Interviewer: This site mixes greasy side chains with charged groups and backbone that can hydrogen bond, so a binder has to cover the first without leaving the others buried and unpaired. The target is a DUF1874 domain-containing protein from Methylovulum psychrotolerans, and the binder is a nanobody.

The target sequence is: MCAQKPLTYIINSPILTNYGIWSFDGPLSVEAAKTFLADSFISAVGHTATAQFLSQLLGISISANRVQITLAPGDRALVLCLKTRLQEGRVLNAEEMAVIPYEIGLITRRQ

The starting nanobody is: DVQLVESGGGLVQPGGSLRLSCAASESISNLFHMAWYRQGPGEQRELVAVIYNDGRKLYADSVKGRFTISRDNAKNMVYLLMSNLRPEDTAVYYCNRGDNGPWGQGTQVTVSS

Predicted starting complex, target first:
Amino acid sequence: MCAQKPLTYIINSPILTNYGIWSFDGPLSVEAAKTFLADSFISAVGHTATAQFLSQLLGISISANRVQITLAPGDRALVLCLKTRLQEGRVLNAEEMAVIPYEIGLITRRQ
Amino acid sequence: DVQLVESGGGLVQPGGSLRLSCAASESISNLFHMAWYRQGPGEQRELVAVIYNDGRKLYADSVKGRFTISRDNAKNMVYLLMSNLRPEDTAVYYCNRGDNGPWGQGTQVTVSS
Repeated sequence: MCAQKPLTYIINSPILTNYGIWSFDGPLSVEAAKTFLADSFISAVGHTATAQFLSQLLGISISANRVQITLAPGDRALVLCLKTRLQEGRVLNAEEMAVIPYEIGLITRRQ
Repeated sequence: DVQLVESGGGLVQPGGSLRLSCAASESISNLFHMAWYRQGPGEQRELVAVIYNDGRKLYADSVKGRFTISRDNAKNMVYLLMSNLRPEDTAVYYCNRGDNGPWGQGTQVTVSS
């Protein structure tokens, strides 16, 4: 019997592209988020400024990568949730992001 | 610490192919995933491909369809087969377990006519 470890990601948008049963937990403290990422993870954060902000916030090197991910049952992703509405297409630098209210959530694909 | 040694880089013409190799100092079967990254001149390091211990693979949009990642757990090797190379693929290529170092020396790939 072979148990597979869930894949762990960090992302900057809670967009679900697969049907399934999902949980969305949070808000997590910064310390809980750091603990969640302490093992291993892959960044699917697509913008450099967001990756820089998250790196400073979490004290962990997080790269900007343009990849399309699909979560299988059991997979999890930390998601940065900005608590404001931005103009469509606006990309913030890290300093601008630091003044915007945010939360960190956890998306898990259950089924 | 796991030591990772990249090799197989070189100078190649556009449209050409190279296979990069990553030798690990410890068994890679203990690792949840292995990945290739690259850093071009004046650019930040970016993810190229991931292979997970269950065989799933992930590719950056810029290389999907052209690059293939594979692993040989018995030899503690991870490979990146690069095909249809373009000048924008010019970079130092690194293998790693993800964003959290440590990083090796890398292997230079230069695509130039």

How are the candidates compared?

Designer: Each is made from the running best, initially the starting nanobody, and compared with it. The structures, and every verdict on binding, are computed rather than measured. Numbering is sequential along each chain, with no antibody scheme, and swaps are always in the binder.

Interviewer: Take Ser29Leu, in the CDR1 loop. The serine has no stable contact with the target.

Designer: That gives a predicted loss. The candidate cannot be placed reliably on the target, and the contacts don't explain why.

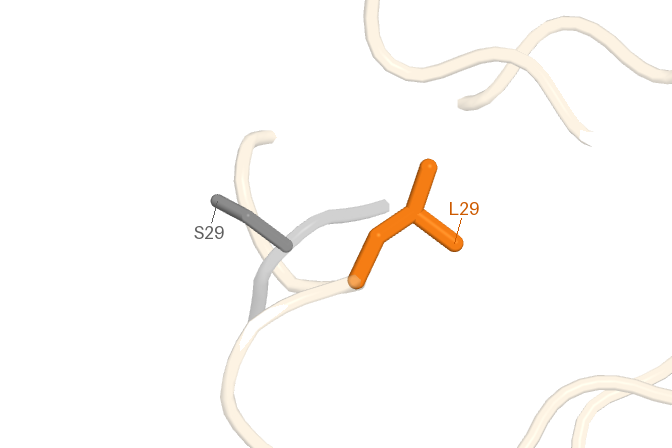
Ser29Leu, with the old side chain gray and the new one orange; target residues, blue in close-ups, are too distant to appear here. Each close-up shows one of several predicted models, with close polar atoms joined by dashes; the text follows the consensus of the predictions, so the two can differ.

Interviewer: What about His33Met/Tyr52Met? His33 rests on the target's Ser40 and Ile42, while Tyr52, in CDR2, touches its Leu7 and hydrogen bonds to its Tyr9.

Designer: The predicted loss is large, and no dependable binding arrangement emerges. Trading two rigid rings for flexible chains may loosen the packing, though I can't divide the blame between them.

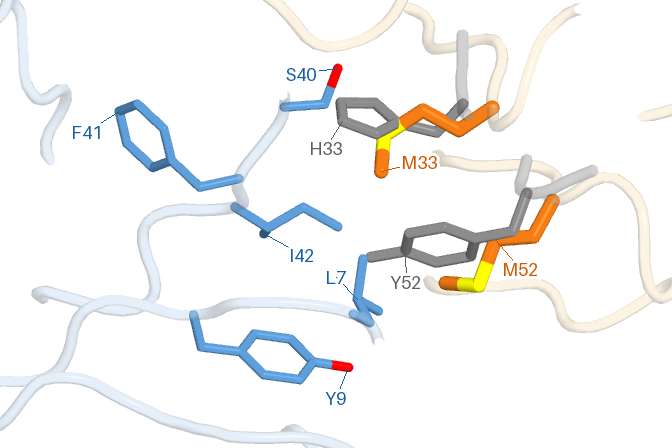
His33Met/Tyr52Met, with target Leu7, Tyr9, Ser40 and Ile42.

Interviewer: Asp99Arg is in CDR3. The aspartate lies against target Phe41 and hydrogen bonds to both the side chain and backbone of target Ser63.

Designer: It brings a large predicted loss, with the nanobody's position left uncertain. A carboxylate accepts hydrogen bonds, whereas arginine's longer, positive side chain donates them, so it probably cannot serve Ser63 in the same way.

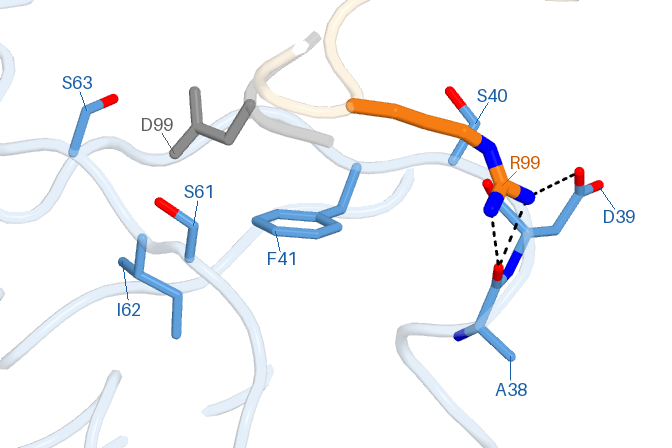
Asp99Arg, with target Phe41, Ser61, Ile62 and Ser63.

Interviewer: And Asp54Asn/Arg56Ser, in CDR2? Asp54 only grazes target Gln4, and Arg56 forms a salt bridge with target Asp75.

Designer: A large loss is predicted, and there is no trustworthy complex to inspect. Removing the salt bridge is the likelier cause, but the other swap also removes a charge and could contribute.

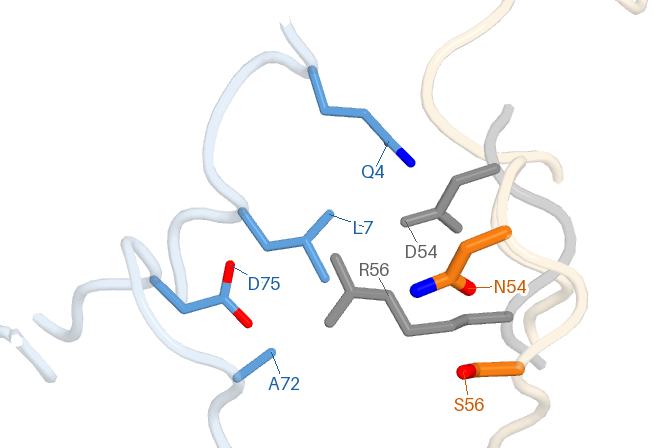
Asp54Asn/Arg56Ser, with target Gln4, Leu7, Ala72 and Asp75.

Interviewer: Binder Leu58 sits against the target's Val67 and Ile69. How does Leu58Trp fare?

Designer: It shows a large predicted loss, so the starting nanobody remains the running best. No convincing placement is found. Leucine suits those aliphatic neighbours, and tryptophan's double ring may be too bulky for this part of CDR2.

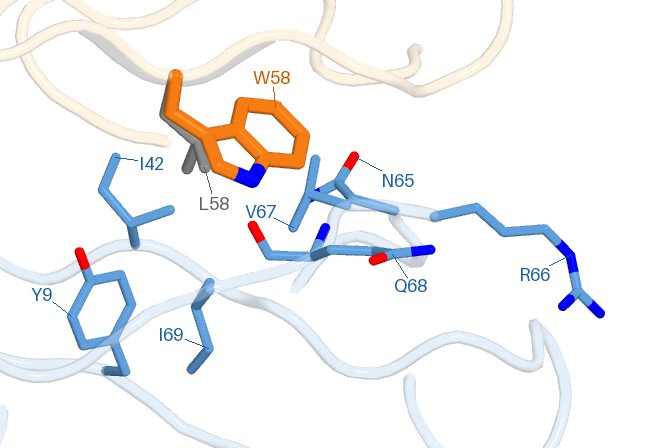
Leu58Trp laid onto the earlier design's pose, with target Tyr9, Ile42, Val67 and Ile69.

Interviewer: Consider Phe32Val/His33Phe, in CDR1. Phe32 leans on target Lys5, and His33 on target Ser40 and Ile42.

Designer: This is a predicted gain, and both swaps carry forward. Val32 touches the target's Lys5 and Leu7, while Phe33 covers its Ser40, Phe41 and Ile42. Binder Asn100 picks up packing and a hydrogen bond at target Ser61, though binder Asp99 stops touching Phe41. A nonpolar ring plausibly suits this greasy patch better than histidine does, but the credit belongs to the pair.

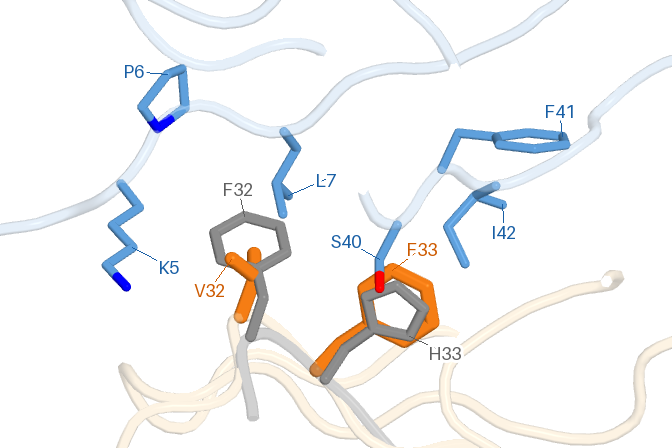
Phe32Val/His33Phe, with target Lys5, Leu7, Ser40, Phe41 and Ile42.

Interviewer: What does Tyr52Ser/Asn53Tyr do? Tyr52 has its contact with target Leu7 and its hydrogen bond to target Tyr9, and Asn53 has no consistent partner.

Designer: The pair earns a predicted gain and joins the running best. Ser52 still touches Leu7 but gives up the Tyr9 bond. Tyr53 lies against target Lys5 and Leu7 and hydrogen bonds to the Lys5 backbone. Binder Phe33 now reaches Leu7 and Tyr9, and binder Arg56 reaches Leu7, while binder Asn100 lets go of target Ser61. Shrinking position 52 may let its neighbours close in, although neither swap is tested alone.

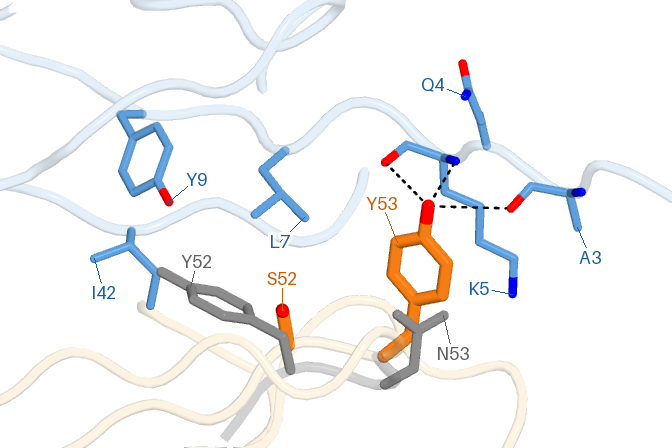
Tyr52Ser/Asn53Tyr, with target Lys5, Leu7 and Tyr9.

Interviewer: Then Tyr53Leu replaces that ring, with its packing on target Lys5 and Leu7 and its hydrogen bond.

Designer: The result is a large predicted loss. Leu53 makes no lasting contact with the target, which suggests that being hydrophobic is not enough at this position.

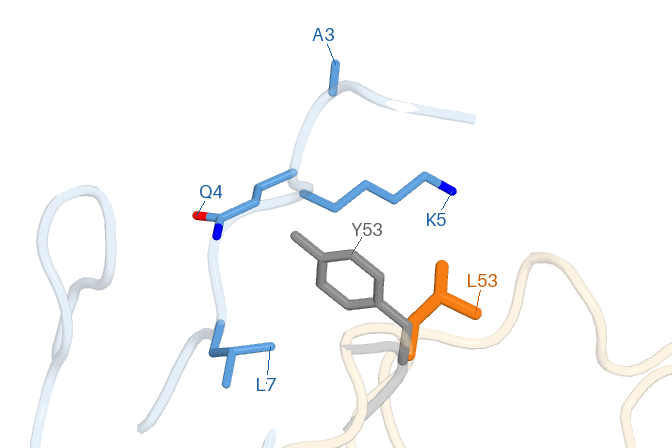
Tyr53Leu, with target Ala3, Gln4, Lys5 and Leu7.

Interviewer: How about Leu58Phe, where the leucine meets target Val67 and Ile69?

Designer: It comes out as a predicted loss. Phe58 keeps Ile69 but exchanges Val67 for target Thr70. Binder Arg56 adds a hydrogen bond to the Thr70 backbone, and binder Val32 packs against target Leu7, yet these don't compensate. A flat ring probably fits beside Val67 less well than a branched chain.

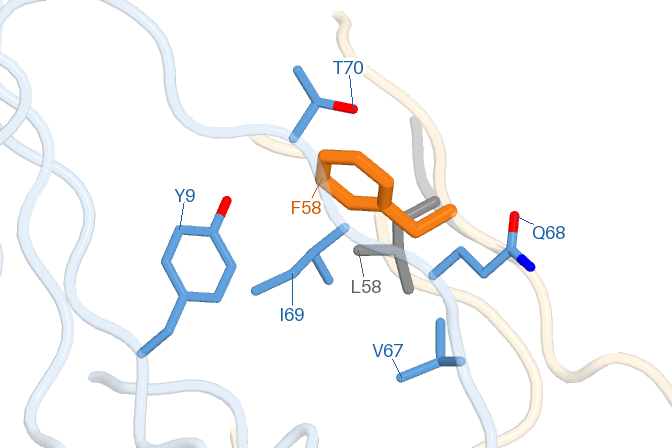
Leu58Phe, with target Val67, Ile69 and Thr70.

Interviewer: Phe33Leu/Asn100Thr changes two loops. Phe33 spans the target's Leu7, Tyr9, Ser40, Phe41 and Ile42, and Asn100 now touches its Phe41.

Designer: Predicted binding is about unchanged, so the running best stays. Leu33 retains Leu7, Ser40 and Ile42, Thr100 has no regular partner, and binder Tyr53 slips off Leu7. It seems a medium-sized aliphatic group can do much of the ring's work.

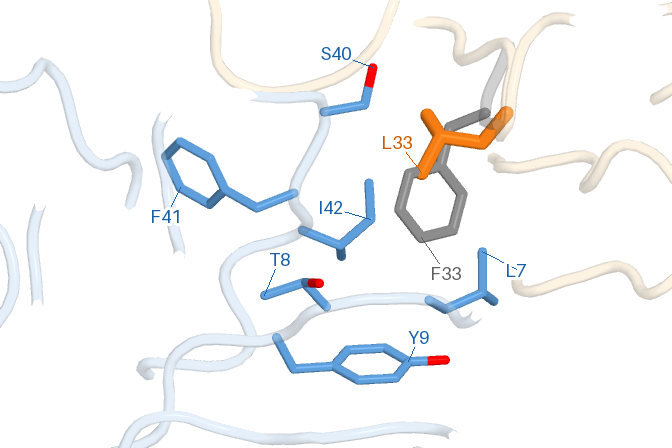
Phe33Leu, with target Leu7, Tyr9, Ser40, Phe41 and Ile42.

Interviewer: What happens with Arg56Ile/Asp99Thr? Arg56 touches target Leu7 and pairs with target Asp75. Asp99 hydrogen bonds to target Ser63, and meets target Phe41 through packing and a bond between backbones.

Designer: There is a large predicted loss, without a reliable model of the complex. Isoleucine cannot form the salt bridge, and threonine may not reach Ser63. Either could be responsible.

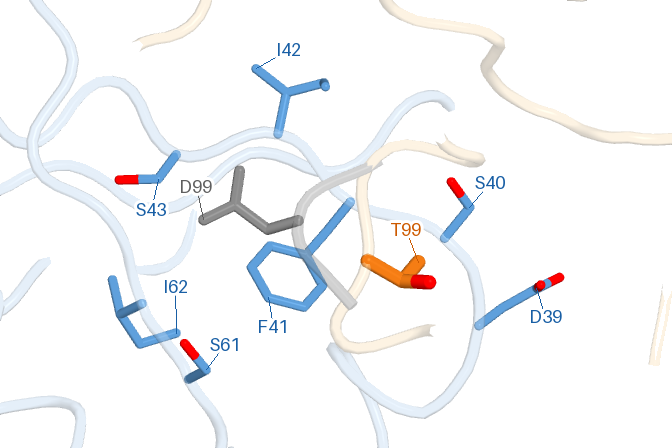
Asp99Thr, with target Ser40, Phe41, Ser61 and Ile62.

Interviewer: And Phe33Trp/Arg56Ile? That changes the ring lying on the target's patch around Leu7 and Ile42, along with the partner of target Asp75.

Designer: This candidate also suffers a large predicted loss, and its contacts are too uncertain to describe. Extra bulk, the missing salt bridge or both might account for it.

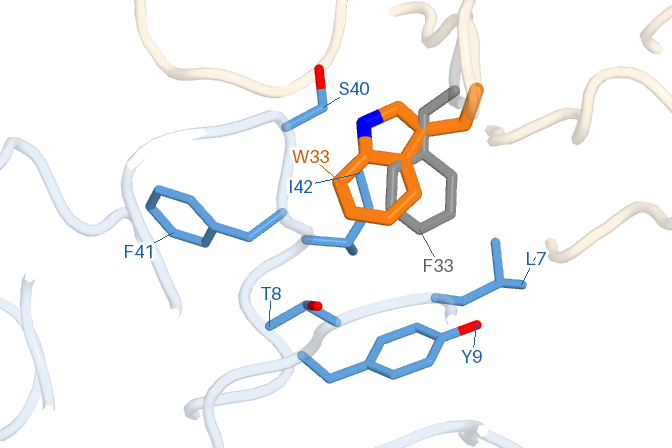
Phe33Trp laid onto the earlier design's pose, with target Leu7, Tyr9, Phe41 and Ile42.

Interviewer: Asp99Glu lengthens the acid that meets target Phe41 and Ser63 by one carbon. What follows?

Designer: A predicted gain, and Glu99 enters the running best. It keeps the Phe41 packing and the hydrogen bonds to Ser63, and now packs against Ser63 too, though the backbone bond to Phe41 goes. Binder Val32 gains contact with target Leu7 and binder Asp61 packs against target Arg66, while binder Phe33 leaves target Tyr9 and binder Tyr53 leaves Leu7. The extra reach probably lets the same carboxylate meet Ser63 more comfortably.

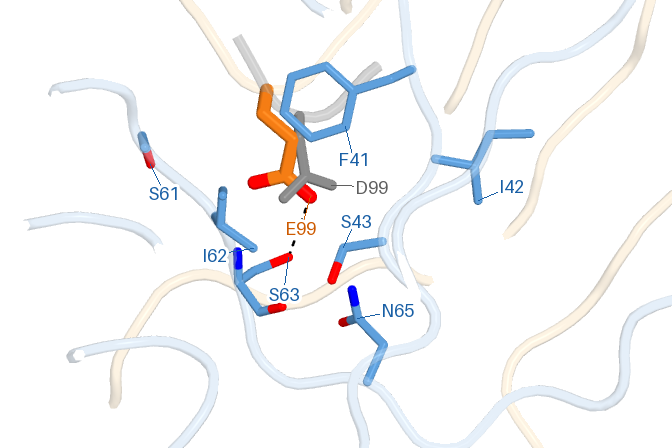
Asp99Glu, with target Phe41, Ser43 and Ser63.

Interviewer: What of Phe33Gly? The ring currently covers the target's Leu7, Ser40, Phe41 and Ile42.

Designer: The loss predicted here is large. Gly33 merely brushes Leu7. Contacts shift elsewhere, with binder Arg56 moving from Leu7 to target Ala72 and binder Tyr53 losing its packing on target Lys5. Removing the side chain likely leaves a gap over the hydrophobic patch.

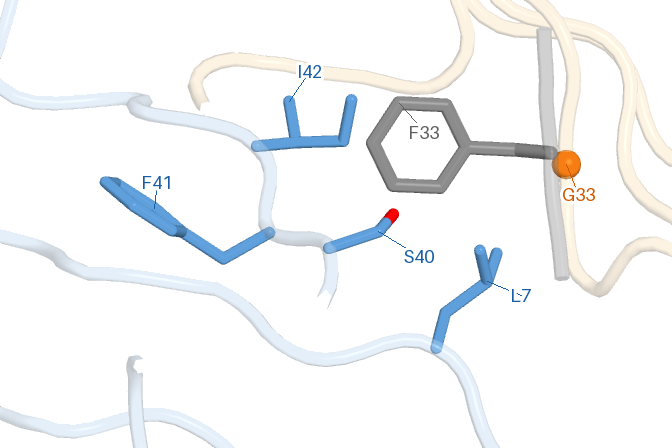
Phe33Gly, with target Leu7, Ser40, Phe41 and Ile42.

Interviewer: In Leu58Ile/Arg97Leu, the old leucine touches target Val67 and Ile69, and Arg97, in CDR3, hydrogen bonds through its own backbone to target Ser40.

Designer: The prediction is roughly level, and neither swap is kept. Ile58 holds both partners and adds target Tyr9. Leu97 preserves the Ser40 bond, which makes sense for a bond that uses backbone. Binder Asn100 gains packing on target Ser61, and binder Val32 loses target Leu7. Isoleucine presumably fits because it resembles leucine in size and chemistry.

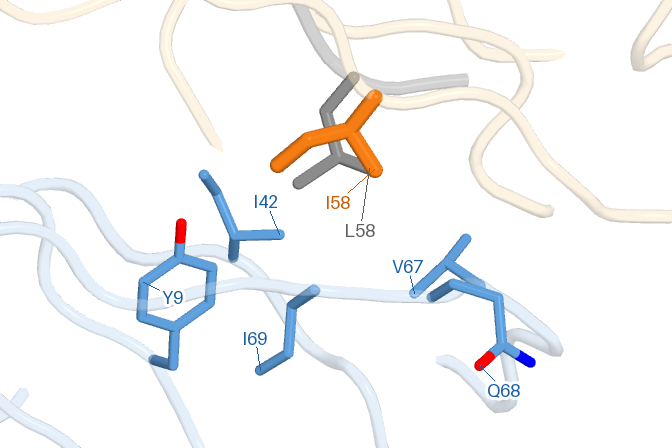
Leu58Ile, with target Tyr9, Val67 and Ile69.

Interviewer: How does Tyr53Ser compare? The tyrosine rests on target Lys5 and hydrogen bonds to its backbone.

Designer: Predicted binding holds about steady, and Tyr53 stays. Ser53 scarcely reaches Lys5, while binder Asp54 settles against target Gln4. So the tyrosine's contacts look dispensable here, and their absence alone doesn't explain the leucine result. Perhaps this spot prefers a polar group, though leucine was tried before Glu99 was present.

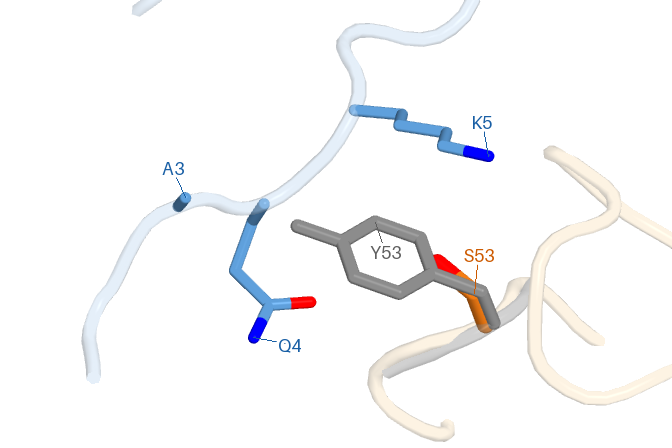
Tyr53Ser, with target Ala3, Gln4 and Lys5.

Interviewer: And Phe33Trp by itself, replacing the ring on target Leu7, Ser40, Phe41 and Ile42?

Designer: It produces a large predicted loss. Trp33 keeps all those partners and adds target Tyr9, but binder Val32 loses target Lys5 and Leu7. Binder Glu99 gains contacts with target Phe41 and Ser43 while losing its packing on target Ser63. The bigger ring may push its neighbours out of place, so touching more residues need not mean fitting better.

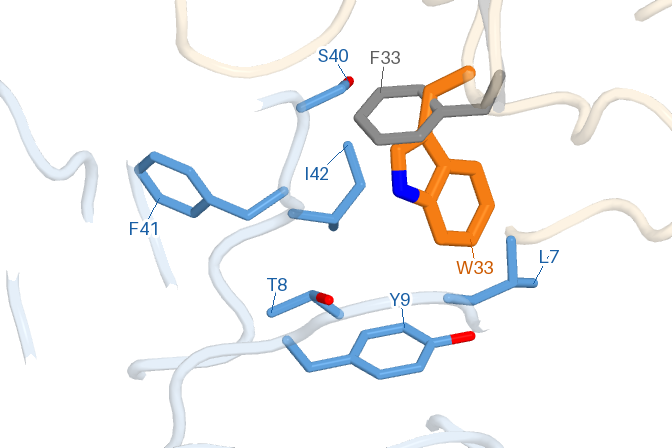
Phe33Trp, with target Leu7, Tyr9, Ser40, Phe41 and Ile42.

Interviewer: Which design is best overall?

Designer: The one carrying Phe32Val/His33Phe/Tyr52Ser/Asn53Tyr/Asp99Glu. It shows a large predicted gain over the start, with a confidently modelled interface.

Its sequence is: DVQLVESGGGLVQPGGSLRLSCAASESISNLVFMAWYRQGPGEQRELVAVISYDGRKLYADSVKGRFTISRDNAKNMVYLLMSNLRPEDTAVYYCNRGENGPWGQGTQVTVSS

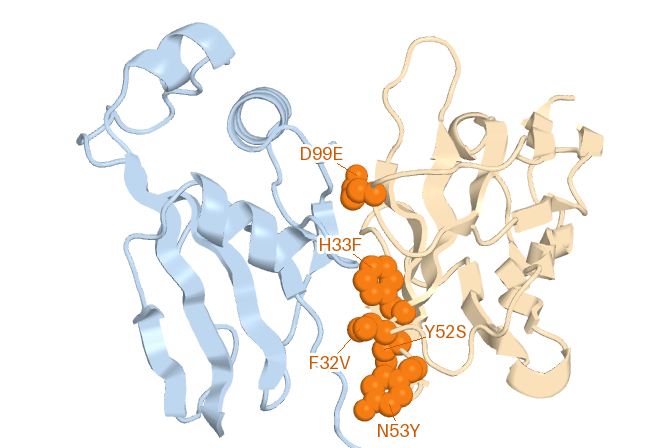
The whole final complex, with the target pale blue, the binder pale orange and side chains that differ from the start as orange spheres.

Interviewer: So what does this target want from a binder?

Designer: The predictions favor hydrophobic side chains of fitting size, supported by polar anchors. At binder position 33, that means phenylalanine, or possibly leucine, over the target's Leu7 and Ile42. At 58 it means leucine, or possibly isoleucine, against the target's Val67 and Ile69. Position 99 favors an acid facing target Ser63, with glutamate ahead of aspartate. Binder Arg56 looks worth keeping opposite target Asp75, although it is only ever replaced alongside another swap. The smaller Val32 and Ser52 are favored as parts of their pairs, and position 53 accepts tyrosine or serine.

The predictions argue against glycine or tryptophan at 33, aromatic rings at 58, arginine at 99, and leucine at 29 or 53.